How does a small helical protein cover a surface where aromatic and aliphatic side chains lie among arginines and carboxylates? It has to bury the nonpolar groups while leaving each charge a partner or access to water. The surface here belongs to a bacterial RelE/ParE family toxin from a type II toxin-antitoxin system, and the binder has 78 residues. All structures and binding effects below are computed, and none is measured.

Target sequence: MVRISYHARTDIVDILRYTEVKFGAAARGRYQDLLQAAFRAIACEPGRVGSAARDELSPGLRSLHLFFCRLEVTSQRVVRPRHIVFYRAAAGEVIEIVRILHDVMEVSSHLEHLHQ

Starting binder: QEQADFDTEEQREFDRRMLKFMSKVFPGKSPSQAESLYYFLLPDFAVKMYLENGDKKLSSEERLAGMQKFVREYKAKQ

Modelled complex:
Amino acid sequence: MVRISYHARTDIVDILRYTEVKFGAAARGRYQDLLQAAFRAIACEPGRVGSAARDELSPGLRSLHLFFCRLEVTSQRVVRPRHIVFYRAAAGEVIEIVRILHDVMEVSSHLEHLHQ
Amino acid sequence: QEQADFDTEEQREFDRRMLKFMSKVFPGKSPSQAESLYYFLLPDFAVKMYLENGDKKLSSEERLAGMQKFVREYKAKQ
Repeated sequence: MVRISYHARTDIVDILRYTEVKFGAAARGRYQDLLQAAFRAIACEPGRVGSAARDELSPGLRSLHLFFCRLEVTSQRVVRPRHIVFYRAAAGEVIEIVRILHDVMEVSSHLEHLHQ
Repeated sequence: QEQADFDTEEQREFDRRMLKFMSKVFPGKSPSQAESLYYFLLPDFAVKMYLENGDKKLSSEERLAGMQKFVREYKAKQ
């Protein structure tokens, strides 16, 4: 259902490392659960509420702020998620997670990879 | 009870100022509705800033003013 691109895997590692360093292991675990819930939600409904087409960056690209997935977590919630998931449909019923970028700090410096 | 805090104080202050602004611009929306709209528009604003500025670093006040302008323009089209 979901494939995580090479760049998105790096994004996840960096996000979880940063979260653990700054906010502790419990916070990292909550953010990890949020990311997993978001990927399942995107796979189930790629055009879900809160998502938007990003064809201006790359044909077929979509974005979803993690805020819109905060209630999908079955355990502890992340109160103020800070990242945007960029994704697209791939062959078959696979959704590719392309990037996961911080909503204030990373979008301007990392989106150039989406043009390739 | 510990809340999951994943923000710096600067990021929390940015959100606080923007959510207050959203409530002012959209007085007919509940606080929850205004918050959802804010997070819906954030990716639009981030992408717009990328396309207009590239990787130019903006100050917190520049980002705030830009987001407020973006929200006003969005409302004007409604």

Mutations are always in the binder, and each variant is built on the template, the best design so far.

The first variant has F to N at position 6 and N to L at position 53. Loop residue F6 rests against target T19, A27, Y31 and V78, while N53 in helix 2 has no lasting contact. When these mutations enter the template, predicted binding declines. N6 meets target F23 and Y31, and binder A46 loses target V107. The smaller nonpolar footprint may matter, but its effect cannot be separated from that of L53.

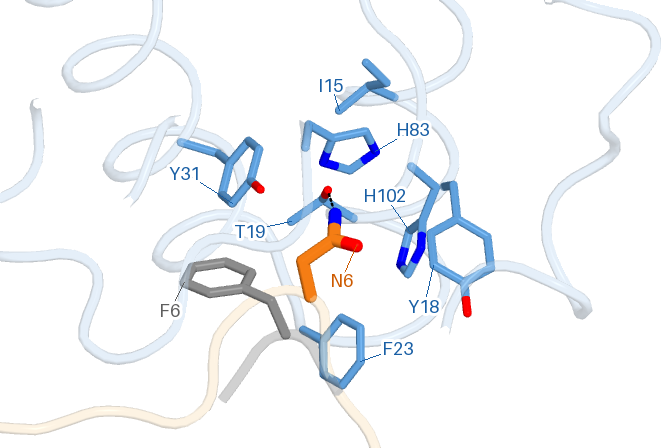
F to N at position 6, with the old side chain gray, the new one orange, and target residues including T19, F23 and Y31 blue. These views use one predicted model apiece and draw its polar contacts as dashes; only those that persist from model to model count as bonds in the text.

Next come E to Q at position 35 and L to F at position 51, both in helix 2. E35 touches target F67 and forms a salt bridge with R80; L51 grazes target E56 and L57. In this model, the pair appears to leave the binder worse at binding. F51 sits more fully against its neighbors, while Q35 keeps target F67 but gives up the bridge. The lost charge pair plausibly outweighs the added packing.

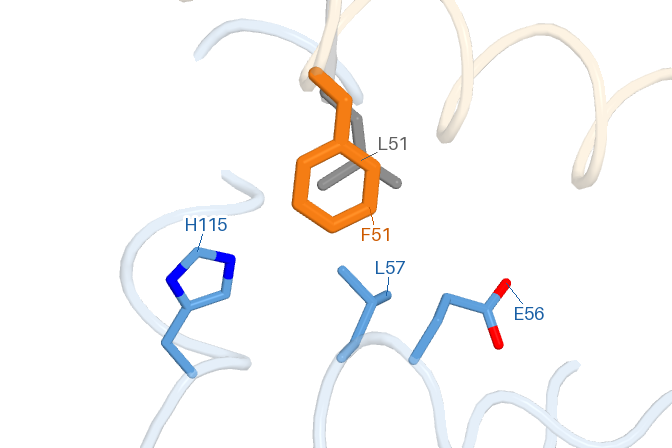
L to F at position 51, beside target E56, L57 and H115.

Also in helix 2 are Y to W at position 39 and P to D at position 43. Y39 lies against target H65, F67 and F68 and hydrogen-bonds to R80; P43 covers target I84. This variant is predicted to underperform the template by a wide margin. No reliable bound arrangement emerges. An oversized indole or a carboxylate pressed against isoleucine could be responsible.

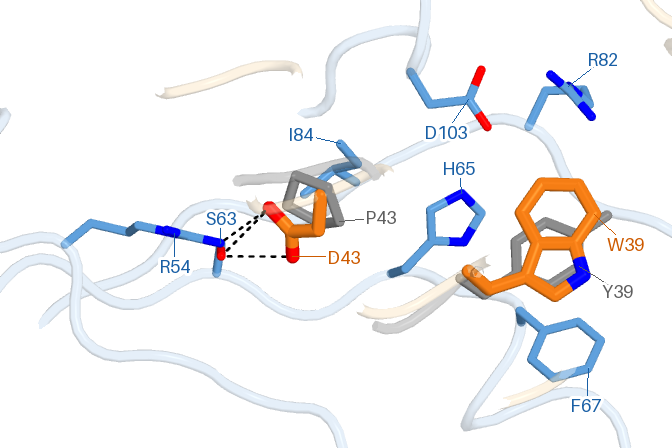
Y to W at position 39 and P to D at position 43, with target H65, F67 and I84.

Another variant combines S to M at position 36, P to W at position 43, D to N at position 44 and D to E at position 55. On the target, S36 brushes F67 and F68, P43 meets I84, D44 pairs with R54, and D55 skims S108 and S109. The calculations indicate that this set strongly disfavors complex formation. The binder cannot be placed with confidence, perhaps because tryptophan overfills the space that proline occupies.

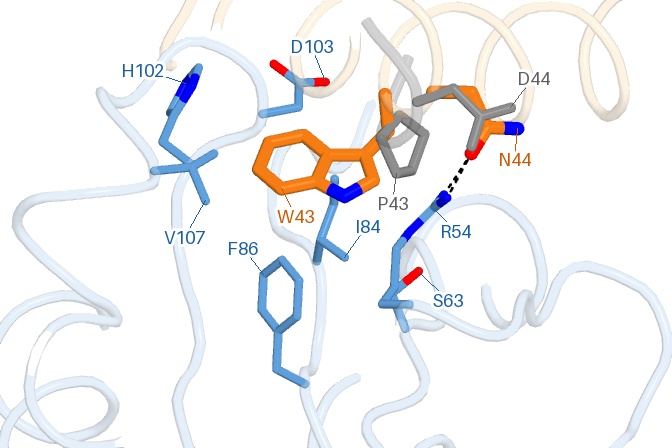
P to W at position 43 and D to N at position 44, near target R54, I84 and F86.

The next set is D to S at position 5, D to Y at position 7, Y to F at position 39 and D to E at position 55. D5 grazes target F23, D7 bridges to target R82, Y39 occupies the target's H65, F67 and F68 patch, and D55 skims target S108 and S109. With these introduced, predicted binding holds steady, and the template stays. S5 contacts target F23, Y7 lies along target R80 and R82, and E55 nears the like charge of target E112. F39 keeps the aromatic contacts, suggesting that the hydroxyl is dispensable.

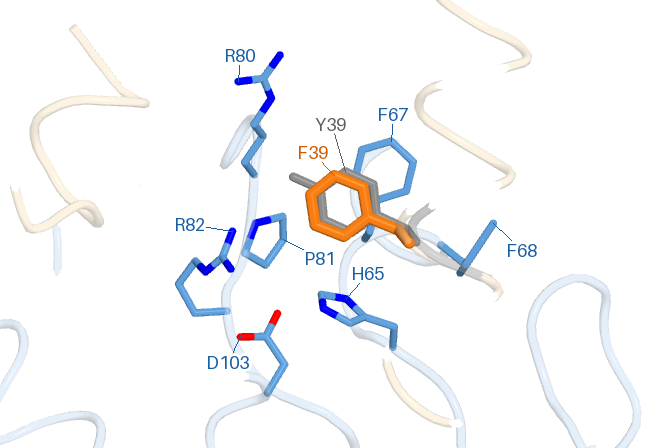
Y to F at position 39, among target H65, F67, F68 and R80.

F to N at position 6 now comes with Q to E at position 11. F6 covers target T19, A27, Y31 and V78, and Q11 in helix 1 hydrogen-bonds to target H102. In the model, the pair appears to make a better binder, which becomes the template. N6 retains only target V78. E11 keeps the hydrogen bond and settles against target R82 and H102, while binder D7 loses its bridge to R82. An acid may suit this basic neighborhood, and the contrast with the first variant points to gaining E11, keeping N53, or both.

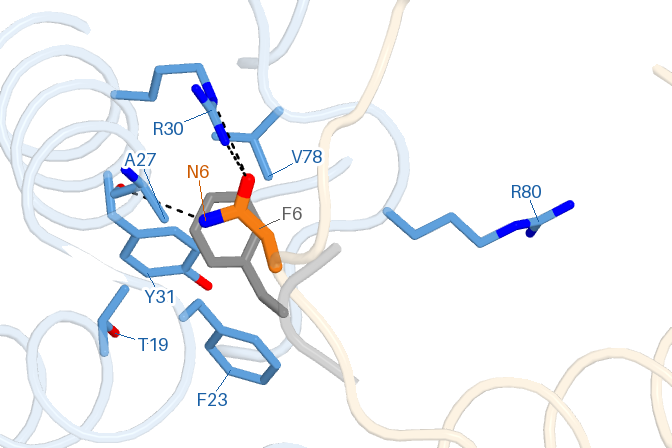
F to N at position 6, with target T19, A27, Y31 and V78.

This template receives D to Q at position 15, Y to I at position 39, P to D at position 43 and K to L at position 56. D15 pairs with target R82, Y39 sits in the aromatic patch, P43 covers target I84, and K56 brushes target S108. The variant falls far below the template in predicted binding, and its placement is uncertain. Replacing P43 again accompanies a large drop, though the lost ring and salt bridge may contribute.

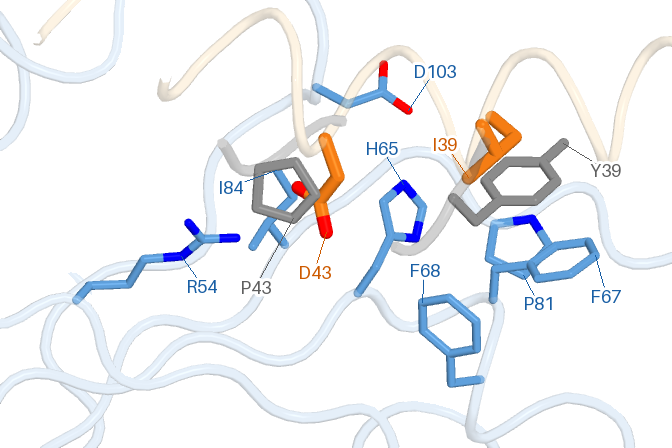
Y to I at position 39 and P to D at position 43, near target H65, F68 and I84.

Next are N to F at position 6, T to D at position 8, D to S at position 44 and D to N at position 55. N6 touches target V78, T8 skims target Y18, K22 and F23, D44 bridges to target R54, and D55 lies near target E112. The calculations rate the set as neutral toward complex formation, and it is not kept. F6 regains target T19 and Y31, S44 hydrogen-bonds to target R54, and D8 and N55 make only glancing contacts. A charge at position 44 seems unnecessary.

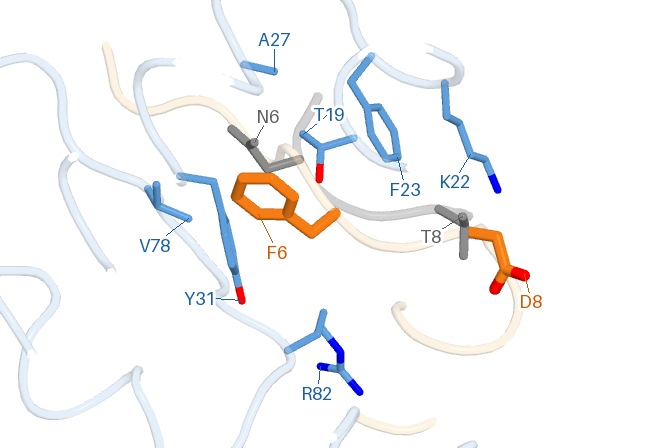
N to F at position 6 and T to D at position 8, with target T19, K22, Y31 and V78.

Another variant carries E to Q at position 11, A to P at position 46, V to I at position 47 and D to N at position 55. The old target partners are R82 and H102 for E11, V107 for A46, and R54, E56 and L57 for V47, with E112 close to D55. Predicted binding holds steady, so the template is unchanged. I47 reaches target L111, P46 adds target S108 and N55 hydrogen-bonds to target E112, but Q11 loses target H102. Gains and losses may cancel.

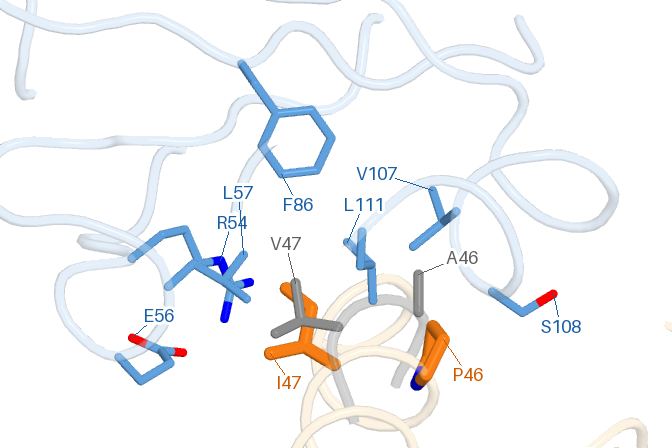
V to I at position 47 and A to P at position 46, facing target L57, V107 and L111.

Helix 2 then takes Y to L at position 39 and Y to I at position 50. Y39 contacts the aromatic patch; Y50 lies against target L57, S108, L111 and E112, hydrogen-bonding to the E112 backbone. The modelled binder appears no better or worse, and both tyrosines stay. L39 touches target F67 and R80, and I50 touches target V107 and L111. Aliphatic packing can apparently stand in for these rings.

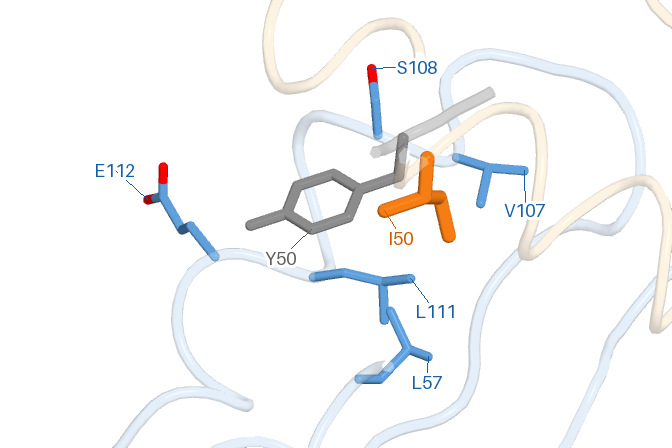
Y to I at position 50, beside target L57, V107, L111 and E112.

The opening loop receives D to E at position 7 and T to I at position 8. D7 rests on target R82, and T8 skims target Y18, K22 and F23. This binder is predicted to underperform the template. E7 finds no steady partner and I8 only brushes target Y18, so the loop may be giving up a contact without burying its new nonpolar group.

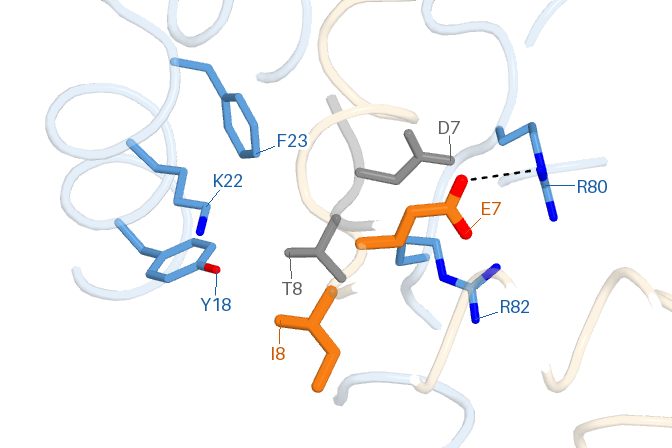
D to E at position 7 and T to I at position 8, with target Y18, F23 and R82.

S to E at position 36 comes with D to N at position 55. S36 is at the edge of target F67 and F68, and D55 is near the like charge of target E112. The calculations indicate a neutral effect on complex formation, and neither is kept. E36 remains marginal, while N55 hydrogen-bonds to target E112. That bond seems worth little, perhaps because water competes for it.

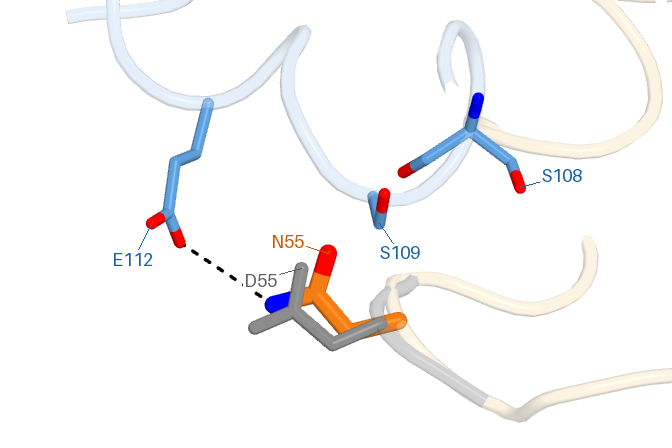
D to N at position 55, near target S108, S109 and E112.

Next are D to A at position 44 and Y to W at position 74. D44 forms a salt bridge with target R54, and Y74 in helix 3 has no lasting target contact. With both introduced, predicted binding improves, and this variant becomes the template. A44 hardly reaches target R54, W74 stays off the interface, and binder F40 gains target A52. Alanine may stabilize helix 2, or tryptophan the fold, but the contacts do not settle the cause.

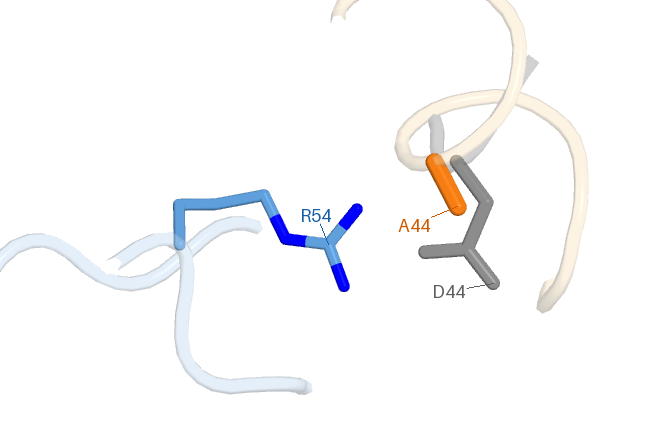
D to A at position 44, opposite target R54.

R to K at position 16 and S to T at position 59 alter helix 1 and a loop, at sites with no steady target contact. In this model, they appear to leave binding as it is, and they are not carried forward. Neither new residue engages the target, as fits conservative changes outside the interface.

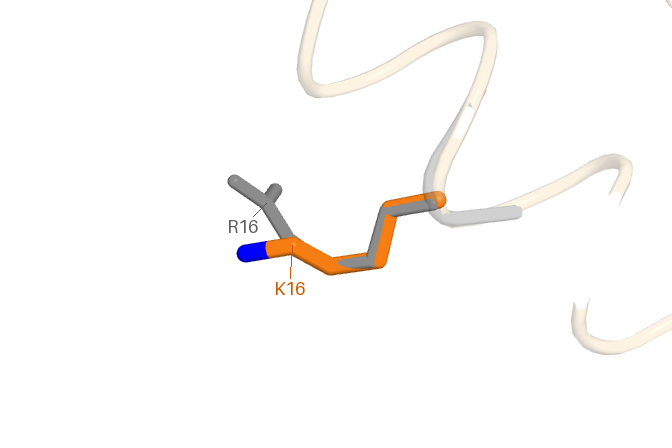
R to K at position 16, with no target residue near enough to draw.

The following variant has Q to N at position 1, D to E at position 7, M to R at position 49 and R to I at position 63. Q1 and M49 lack steady target partners, D7 now bridges to target R80 and touches R82, and R63 leans on target V104. It is predicted to outbind the template and replaces it. R49, in helix 2, pairs with target E106 and hydrogen-bonds to the V104 backbone. E7 bridges to target R82, I63 only grazes target V104, and N1 stays free. The arginine is a plausible source of the gain, since E7 also occurs in a poorer variant, but no mutation is isolated.

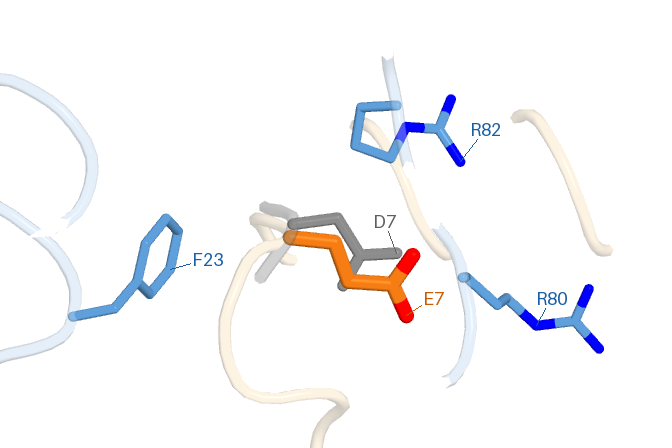
D to E at position 7, with target F23, R80 and R82.

N to G at position 6 is paired with E to D at position 11. In this template N6 touches target F23 and Y31, and E11 engages target R82 and H102. The calculations indicate that the pair disfavors complex formation. G6 keeps only glancing contacts. D11 holds the hydrogen bond to target H102 and bridges to R82, while binder E7 loses its own bridge there. One charge pair may simply replace another, with glycine costing packing and loosening the loop.

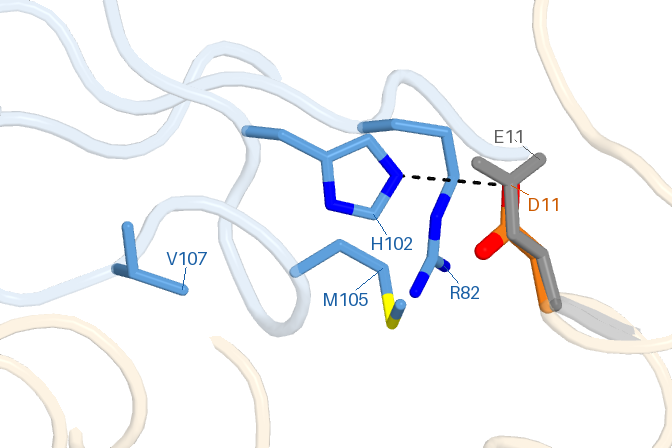
E to D at position 11, beside target R82, H102 and M105.

Helix 2 receives E to R at position 35 and R to L at position 49. E35 touches target F67 and pairs with R80, and R49 holds target E106 and the V104 backbone. With these in the template, predicted binding declines sharply, and no dependable complex is found. R35 would probably repel target R80, and leucine cannot make the polar bonds of arginine, so both may contribute.

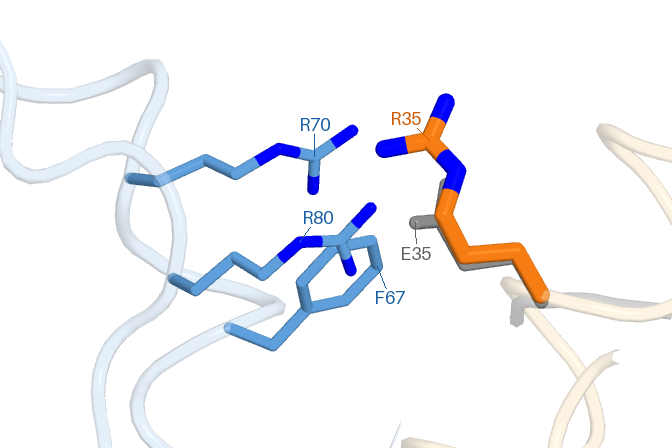
E to R at position 35, with the variant laid onto the template's pose near target F67, R70 and R80.

The best design overall is the template that carries N1, N6, E7, E11, A44, R49, I63 and W74. It is predicted to bind far better than the starting binder, with a confidently modelled interface.

Final binder: NEQADNETEEEREFDRRMLKFMSKVFPGKSPSQAESLYYFLLPAFAVKRYLENGDKKLSSEEILAGMQKFVREWKAKQ

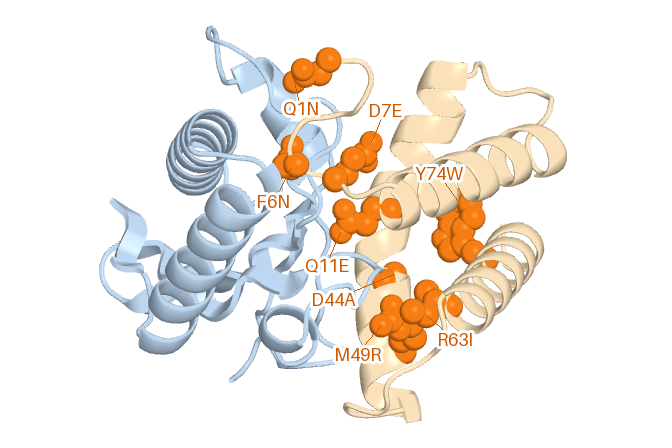
The whole final complex, with the target pale blue, the binder pale orange, and side chains that differ from the start as orange spheres.

The predictions favor a binder whose second helix presents a nonpolar face: Y39 and F40 over the target's H65, F67 and F68 patch, L42 against target H65 and V104, compact P43 on target I84, and V47 and Y50 on target L57. Phenylalanine or leucine appears acceptable at position 39, and isoleucine at 47 or 50. Position 44 can be small and uncharged.

Around that face, the predictions favor complementary charges: acids at binder positions 7, 11 and 15 near target R82 and H102, glutamate at 35 for target R80, and arginine at 49 for target E106 and the V104 backbone. They argue against a charged or bulky residue at 43, losing or reversing the charge at 35, and glycine at 6 together with aspartate at 11. Because every variant changes more than one residue, each of these preferences remains an inference.